The target is a DUF370 domain-containing protein.

Target sequence: MQIVIIGEYEVSYDAAGEPALIIHHVVRGYDAAGFDAATAAELGALLAVRQKRIRELGSYRAVFGAGGDVTLYTATNQRAVYLTSEQAARLATLLTATS

Starting antibody Fv (heavy chain H: and light chain L:, each numbered sequentially; target residues take no prefix): VH: EVQLVESGGGLVQPGGSLRLSCAASGFTLDGNLINWVRQAPGKGLEWVGEIFILQNKVTTHYAESVKGRFTISRDDSKNSLYLQMNSLKTEDTAVYYCARDTVRLRYLPRPGDGEAPWGQGTTVTVSS VL: DIVMTQTPLSLSVTPGQPASISCKSSQSLEGFNAPDGLNWVLQKPGQSPQRLIYEVSKRDSGVPDRFSGSGSGTDFTLKISRVEAEDVGVYYCMQRMDPPTFGQGTKLEIK

Backbone model:
Amino acid sequence: MQIVIIGEYEVSYDAAGEPALIIHHVVRGYDAAGFDAATAAELGALLAVRQKRIRELGSYRAVFGAGGDVTLYTATNQRAVYLTSEQAARLATLLTATS
Amino acid sequence: EVQLVESGGGLVQPGGSLRLSCAASGFTLDGNLINWVRQAPGKGLEWVGEIFILQNKVTTHYAESVKGRFTISRDDSKNSLYLQMNSLKTEDTAVYYCARDTVRLRYLPRPGDGEAPWGQGTTVTVSS
Amino acid sequence: DIVMTQTPLSLSVTPGQPASISCKSSQSLEGFNAPDGLNWVLQKPGQSPQRLIYEVSKRDSGVPDRFSGSGSGTDFTLKISRVEAEDVGVYYCMQRMDPPTFGQGTKLEIK
Repeated sequence: MQIVIIGEYEVSYDAAGEPALIIHHVVRGYDAAGFDAATAAELGALLAVRQKRIRELGSYRAVFGAGGDVTLYTATNQRAVYLTSEQAARLATLLTATS
Repeated sequence: EVQLVESGGGLVQPGGSLRLSCAASGFTLDGNLINWVRQAPGKGLEWVGEIFILQNKVTTHYAESVKGRFTISRDDSKNSLYLQMNSLKTEDTAVYYCARDTVRLRYLPRPGDGEAPWGQGTTVTVSS
Repeated sequence: DIVMTQTPLSLSVTPGQPASISCKSSQSLEGFNAPDGLNWVLQKPGQSPQRLIYEVSKRDSGVPDRFSGSGSGTDFTLKISRVEAEDVGVYYCMQRMDPPTFGQGTKLEIK
């Protein structure tokens, strides 16, 4: 299991975990998003490409900016996670690293 | 032990400005979440804003009612926070508190769990 | 914004008797995989507020064990098993989602 602080989030990743990826908002004190291993891998690949797009990932709608930032929206269109380009790059590195 | 002390309250006319201070003792600001909360006369508590400092990076958030008018900042040399209040309105009249709240880390250790000091409050009156 | 509704707004209790305060949120406070933080705050007459309970059910240091918090989703409860004279004041719940909001308060008095 890897645990890193990225922006306002404590991010934990364990490819064997259920969920494998947890994005925990340290200021608000709740899990803002969680993904299984397959979805986390897809997120990592999309972050690494750094192209403007919109993608459904698990129960979240991910909006990738051309500059490399990302926003995850809940099913009710609430902003669950926002990462700057730098923060998204750190998350991409975490998710695309080989074990 | 751990303490927060507000100061800087006073009487100000509508449209004026005022800067409140929140001095911390017994802990450093890094790794901590501090709220500003106000209480209008005879009313309940209202969250005004927050500052979170981690690894020397500062995050602030504000209530919609004060966004664009109020700014929270820090002075590490004095272990203090400031609430700069601009374009004050009569509805900003209140006692202002700073208070530490718990930072919830899921796995990593967190400081100050179970200790959430509130200051004694400082009164701001916005009146003609 | 999430609206926190407290009931009752006023409560008069004989010393030694239990008290219960309800706090309901306009939206679920549960995040993914874990309950979110909800605080209970007491303001005694003429004093600054003080936190009693954080993370729904955890007592702050020095808070007597007669205070207990519970709940999840939209429904939260603060219970006092045996009310004492020092418990008088106004109790607020506070949710910590974005933006944080307080309930309107419950005034507890001794009968």

All structures and binding outcomes here are a model's predictions, and none comes from an assay.

Q: What happens when H:R104Q and H:R106H are made together in CDR-H3?

A: Computed binding goes down relative to the parent, the best design so far. In the parent, H:Arg104 hydrogen-bonds with target His24, Val26 and Gly29, while H:Arg106 lies against Ile22 and His24 and forms a salt bridge with Asp31. The variant cannot be placed reliably, so its contacts are unknown, but shorter, largely neutral side chains would plausibly lose both reach and charge pairing.

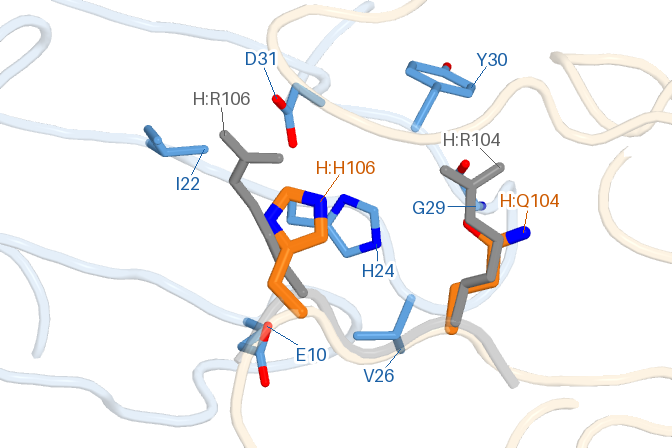
H:R104Q and H:R106H near target Glu10, His24, Val26, Gly29 and Asp31, with old side chains gray, new ones orange and target residues blue. These views use one predicted model apiece and draw its polar contacts as dashes; some don't hold up in repeat predictions, and the text doesn't count them.

Q: How does the design respond to H:L54V in CDR-H2 with H:L108Y in CDR-H3?

A: The modelled interface deteriorates. Both parent leucines touch target Ile5, and H:Leu108 also meets Ile3, making a hydrophobic patch on a target strand. No dependable pose emerges for the variant. Valine may fall short of the patch, or tyrosine may crowd it.

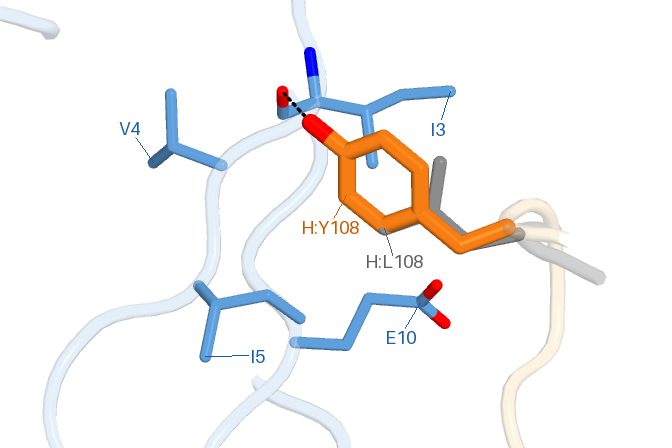
H:L108Y beside target Ile3, Val4, Ile5 and Glu10.

Q: What about H:R106S together with L:A34K in CDR-L1?

A: This pair lowers computed binding and leaves the binder's position uncertain. Serine cannot reproduce the salt bridge from H:Arg106 to target Asp31. L:Ala34 only grazes that aspartate in the parent, and although a lysine there might seem a substitute source of positive charge, it does not rescue the variant.

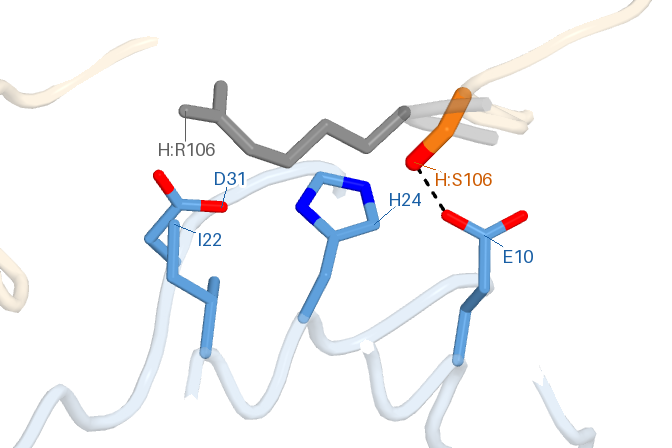
H:R106S with target Glu10, Ile22, His24 and Asp31.

Q: Suppose H:L108I is combined with L:R96F in CDR-L3. What follows?

A: Computed binding probably goes down. The parent's L:Arg96 donates a hydrogen bond to the backbone of target Val27, which a phenylalanine side chain cannot do. Isoleucine keeps H:108 hydrophobic but branches closer to the backbone, possibly altering its fit against Ile3 and Ile5. Without a trustworthy pose, both explanations remain guesses.

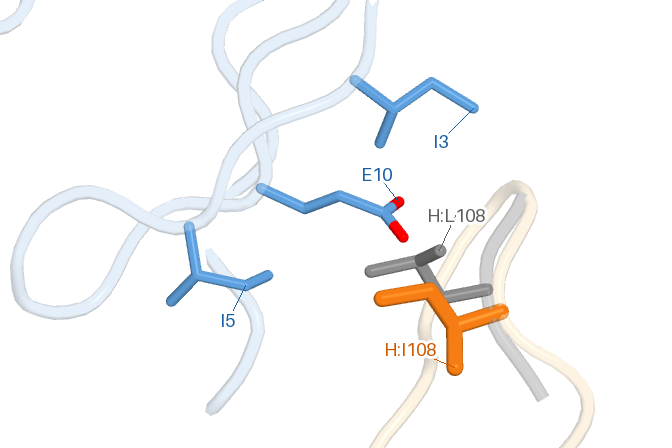
H:L108I next to target Ile3, Ile5 and Glu10.

Q: Where do H:L33M in CDR-H1 and H:R106E take the design?

A: To a poorer modelled interface, with no settled pose. H:Leu33 rests on target Val27 in the parent, and methionine is a more flexible substitute. The charge reversal is the likelier culprit, since it would set a glutamate beside the negative Asp31, but the pair does not isolate it.

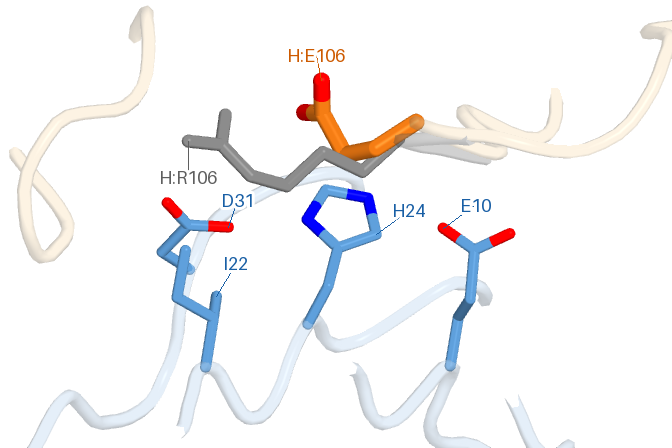
H:R106E among target Glu10, Ile22, His24 and Asp31.

Q: What is the effect of H:L105D and H:Y107R, both in CDR-H3?

A: Computed binding falls sharply. In the parent, H:Leu105 lies against target Glu10 and Val26, and H:Tyr107 covers Met1, Ile3, Glu10 and Ser12. The variant's contacts cannot be assigned, but burying charges where uncharged side chains used to pack is usually costly, and the aspartate could also repel Glu10.

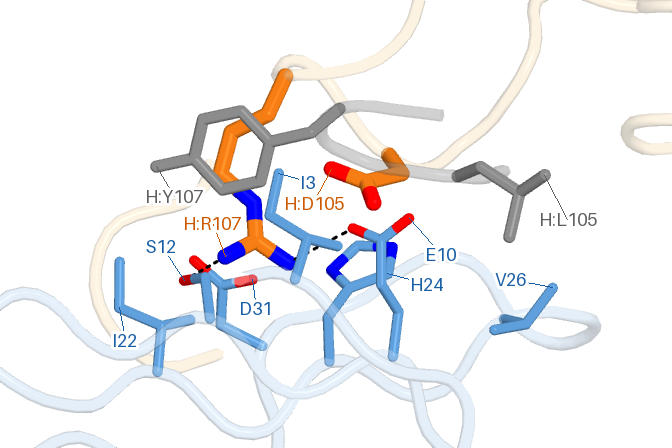
H:L105D and H:Y107R with target Ile3, Glu10, Ser12 and Val26.

Q: How does H:Y107L fare alongside L:M97L in CDR-L3?

A: The modelled interface worsens, and the pose becomes unreliable. Leucine may fit the surface around target Ile3 and Glu10 less well than tyrosine does. L:Met97 merely brushes Arg28 and Tyr30 in the parent, though its replacement could still share the blame.

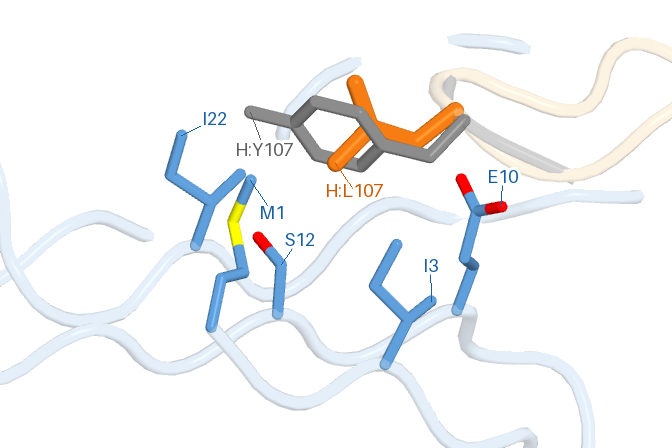
H:Y107L near target Met1, Ile3, Glu10 and Ser12.

Q: And the neighbouring replacements H:R106D and H:Y107G?

A: Computed binding drops. Aspartate would face target Asp31 with a like charge, while glycine removes the tyrosine's packing. Glycine may also loosen a stretch of loop whose backbone hydrogen-bonds to Glu10, although the variant's structure is too uncertain to show this.

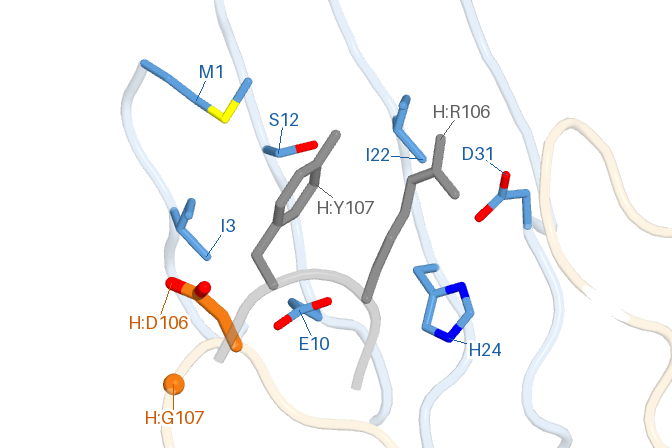
H:R106D and H:Y107G overlaid on the parent's pose, with target Ile3, Glu10, His24 and Asp31.

Q: What comes of L:N33L in CDR-L1 plus L:P100W in CDR-L3?

A: The modelled interface deteriorates. The parent's L:Asn33 sits at the edge of target Asp31, and L:Pro100 leans on Arg28. Leucine offers the aspartate no polar partner, and tryptophan could crowd or reshape its loop, but there is no firm pose to distinguish these possibilities.

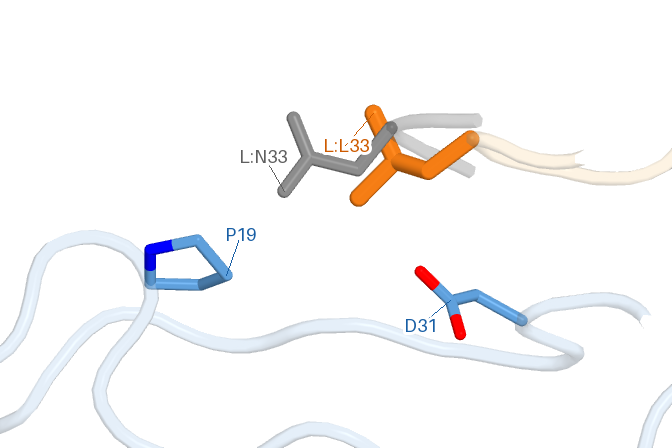
L:N33L beside target Pro19 and Asp31.

Q: How do H:L54I and H:Y107V compare with the parent?

A: Computed binding is about level, and the parent is retained. H:Ile54 still touches target Ile5. H:Val107 gives up the tyrosine's packing with Met1, Glu10 and Ser12, but keeps Ile3 and the backbone hydrogen bond to Glu10. Elsewhere, H:Lys57 gains a salt bridge with Glu86, which may offset the losses. In this combination, at least, the aromatic ring is dispensable.

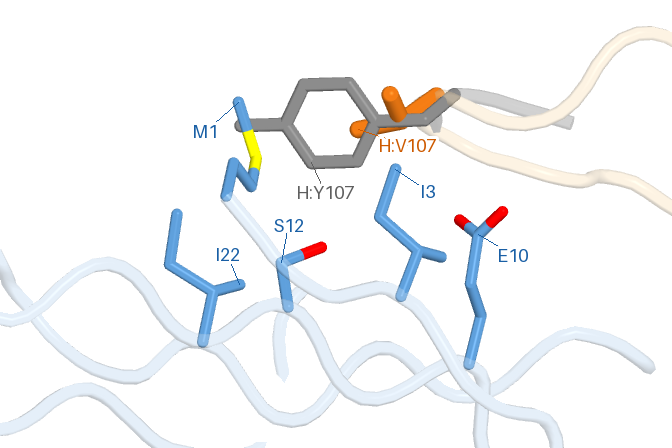
H:Y107V with target Met1, Ile3, Glu10 and Ser12.

Q: What if H:L108Y is paired with L:Q27T in CDR-L1?

A: Computed binding goes down, with no clear placement for the binder. Threonine may be too short to keep the hydrogen bond from L:Gln27 to target Gln78. Both variants containing H:Tyr108 lose ground, which suggests that the ring fits poorly by Ile3 and Ile5, though neither tests it alone.

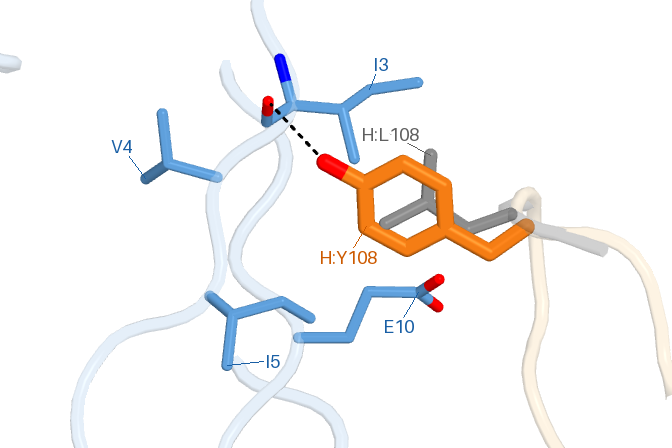
H:L108Y and the nearby target residues Ile3, Val4, Ile5 and Glu10.

Q: What do two methionines, H:L33M and H:L108M, do?

A: They probably weaken the modelled interface. The parent's H:Leu33 meets target Val27, and H:Leu108 meets Ile3 and Ile5. Methionine preserves their greasy character, so leucine's shape or lower flexibility may matter at one or both sites. The variant's own contacts are unresolved.

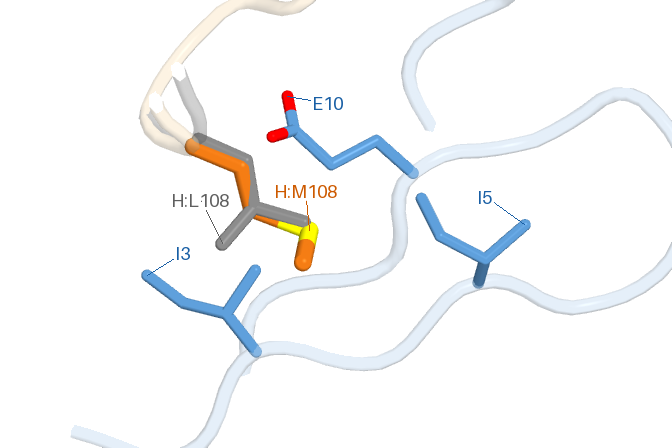
H:L108M near target Ile3, Ile5 and Glu10.

Q: What results from H:K57E in CDR-H2 with L:M97K?

A: Computed binding goes up, and this variant becomes the parent. H:Lys57 has no steady partner, whereas H:Glu57 settles against Gly7 in a target loop. Target Arg90 is nearby, so a negative charge may suit this spot better. L:Lys97 only skims Arg28, where methionine skims Tyr30 as well. Meanwhile, L:Asn33 gains a hydrogen bond to Asp31 and L:Pro100 loses its packing with Arg28. Neither replacement can be credited alone.

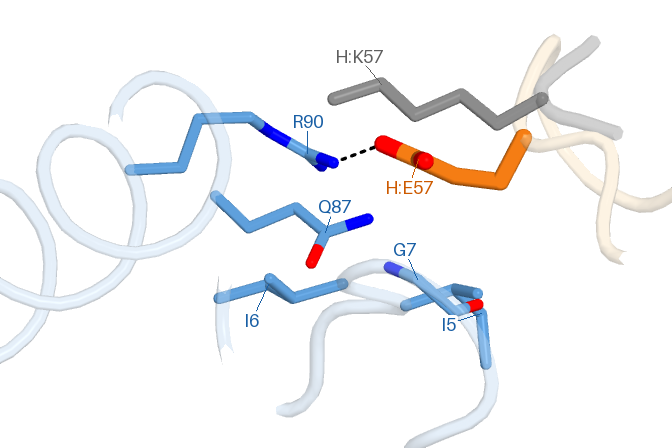
H:K57E with target Ile5, Gly7, Gln87 and Arg90, the earlier binder overlaid on the variant's pose.

Q: From this parent, what do H:F52L in CDR-H2 and L:K97F bring?

A: The modelled interface improves, and both replacements are carried forward. H:Leu52 keeps the phenylalanine's contacts with target Val26 and Val27 and adds Glu8. L:Phe97 lies against Tyr30, in place of the lysine's glancing touch on Arg28. L:Asp98 also gains packing with Arg28, while H:Arg106 loses Ile22. A closer fit by leucine, the pairing of aromatic rings, or both could explain the gain.

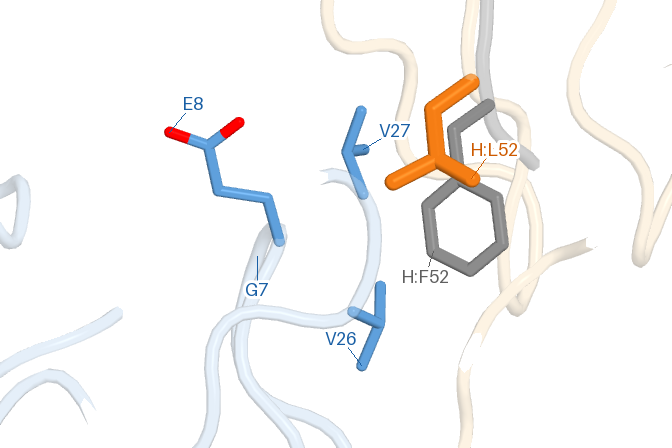
H:F52L among target Gly7, Glu8, Val26 and Val27.

Q: How does the design respond to L:R96H and L:F97K?

A: Computed binding rises, making this the new parent. L:Arg96 hydrogen-bonds to the backbone of target Val27 and, through its own backbone, to Arg28, whereas L:His96 bonds to the Arg28 backbone. L:Lys97 only brushes Arg28 and Tyr30. H:Arg104 loses a bond to the Arg28 backbone, and L:Asp98 loses its packing with that residue. The contacts do not readily explain the gain, though histidine might ease repulsion near the positive Arg28.

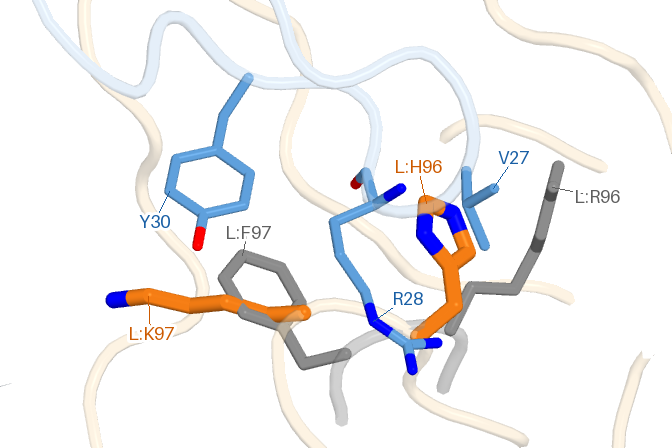
L:R96H and L:F97K beside target Val27, Arg28 and Tyr30.

Q: What happens with H:Y107S and, in CDR-L3, L:D98W?

A: The modelled interface deteriorates, so the parent stays. H:Ser107 keeps the backbone hydrogen bond to target Glu10 and adds one from its side chain, but loses all the tyrosine's packing. L:Trp98 presses on Arg28, which the aspartate hardly reaches. H:Arg106 also regains Ile22, and the L:His96 backbone bonds to Arg28. These additions apparently fail to make up for uncovering Ile3 and its neighbours, or for removing a negative charge near Arg28.

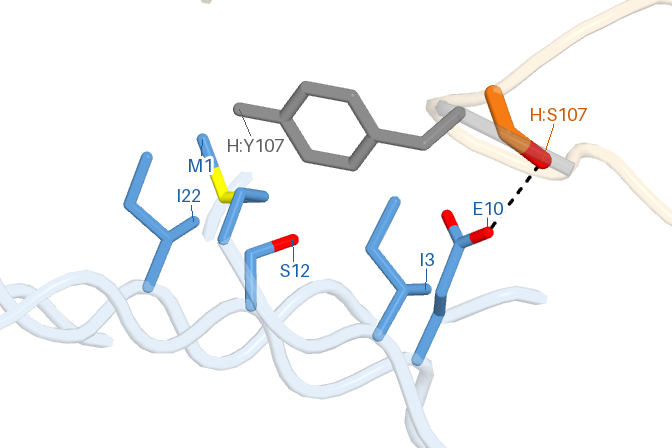
H:Y107S with target Met1, Ile3, Glu10 and Ser12.

The best design overall carries H:F52L, H:K57E, L:R96H and L:M97K. Its computed binding is far above that of the start, and its interface is predicted with confidence.

Final sequence: VH: EVQLVESGGGLVQPGGSLRLSCAASGFTLDGNLINWVRQAPGKGLEWVGEILILQNEVTTHYAESVKGRFTISRDDSKNSLYLQMNSLKTEDTAVYYCARDTVRLRYLPRPGDGEAPWGQGTTVTVSS VL: DIVMTQTPLSLSVTPGQPASISCKSSQSLEGFNAPDGLNWVLQKPGQSPQRLIYEVSKRDSGVPDRFSGSGSGTDFTLKISRVEAEDVGVYYCMQHKDPPTFGQGTKLEIK

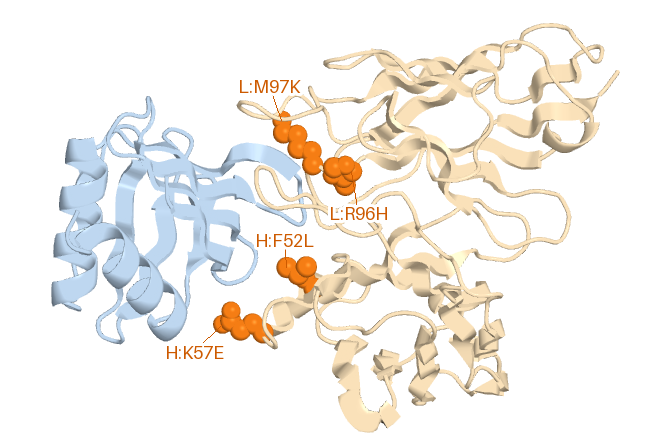
The whole final complex, with the target pale blue, the binder pale orange and side chains that differ from the start as orange spheres.

The predictions favor a binder that lays CDR-H3 across the target's strands, with the backbone of H:106 to H:108 hydrogen-bonding to Glu10. They favor keeping arginine at H:104 to reach the target's loop backbone, arginine at H:106 to pair with Asp31, and leucines at H:105 and H:108 to cover Val26, Ile3 and Ile5. Tyrosine gives broad coverage at H:107, although valine is tolerated alongside H:Ile54.

Around this core, aliphatic side chains at H:33, H:52 and H:54 suit target Val27 and Ile5. Acidic ones meet the target's arginines: H:Glu50 pairs with Arg28, and in the final model H:Glu57 pairs with the helical Arg90 while hydrogen-bonding to Gln87 and the Gly7 backbone. On the light chain, L:Phe32 holds Asp31, L:Ala34 touches Tyr30, and histidine at L:96 bonds to the Arg28 backbone. L:97 seems less exacting, since lysine and phenylalanine both appear in improved variants.

Because the replacements come in pairs, the warnings are inferences. The predictions disfavor removing or reversing the charge at H:106, putting glycine, serine or leucine at H:107, placing tyrosine at H:108 and, most strongly, introducing charges at H:105 and H:107 together.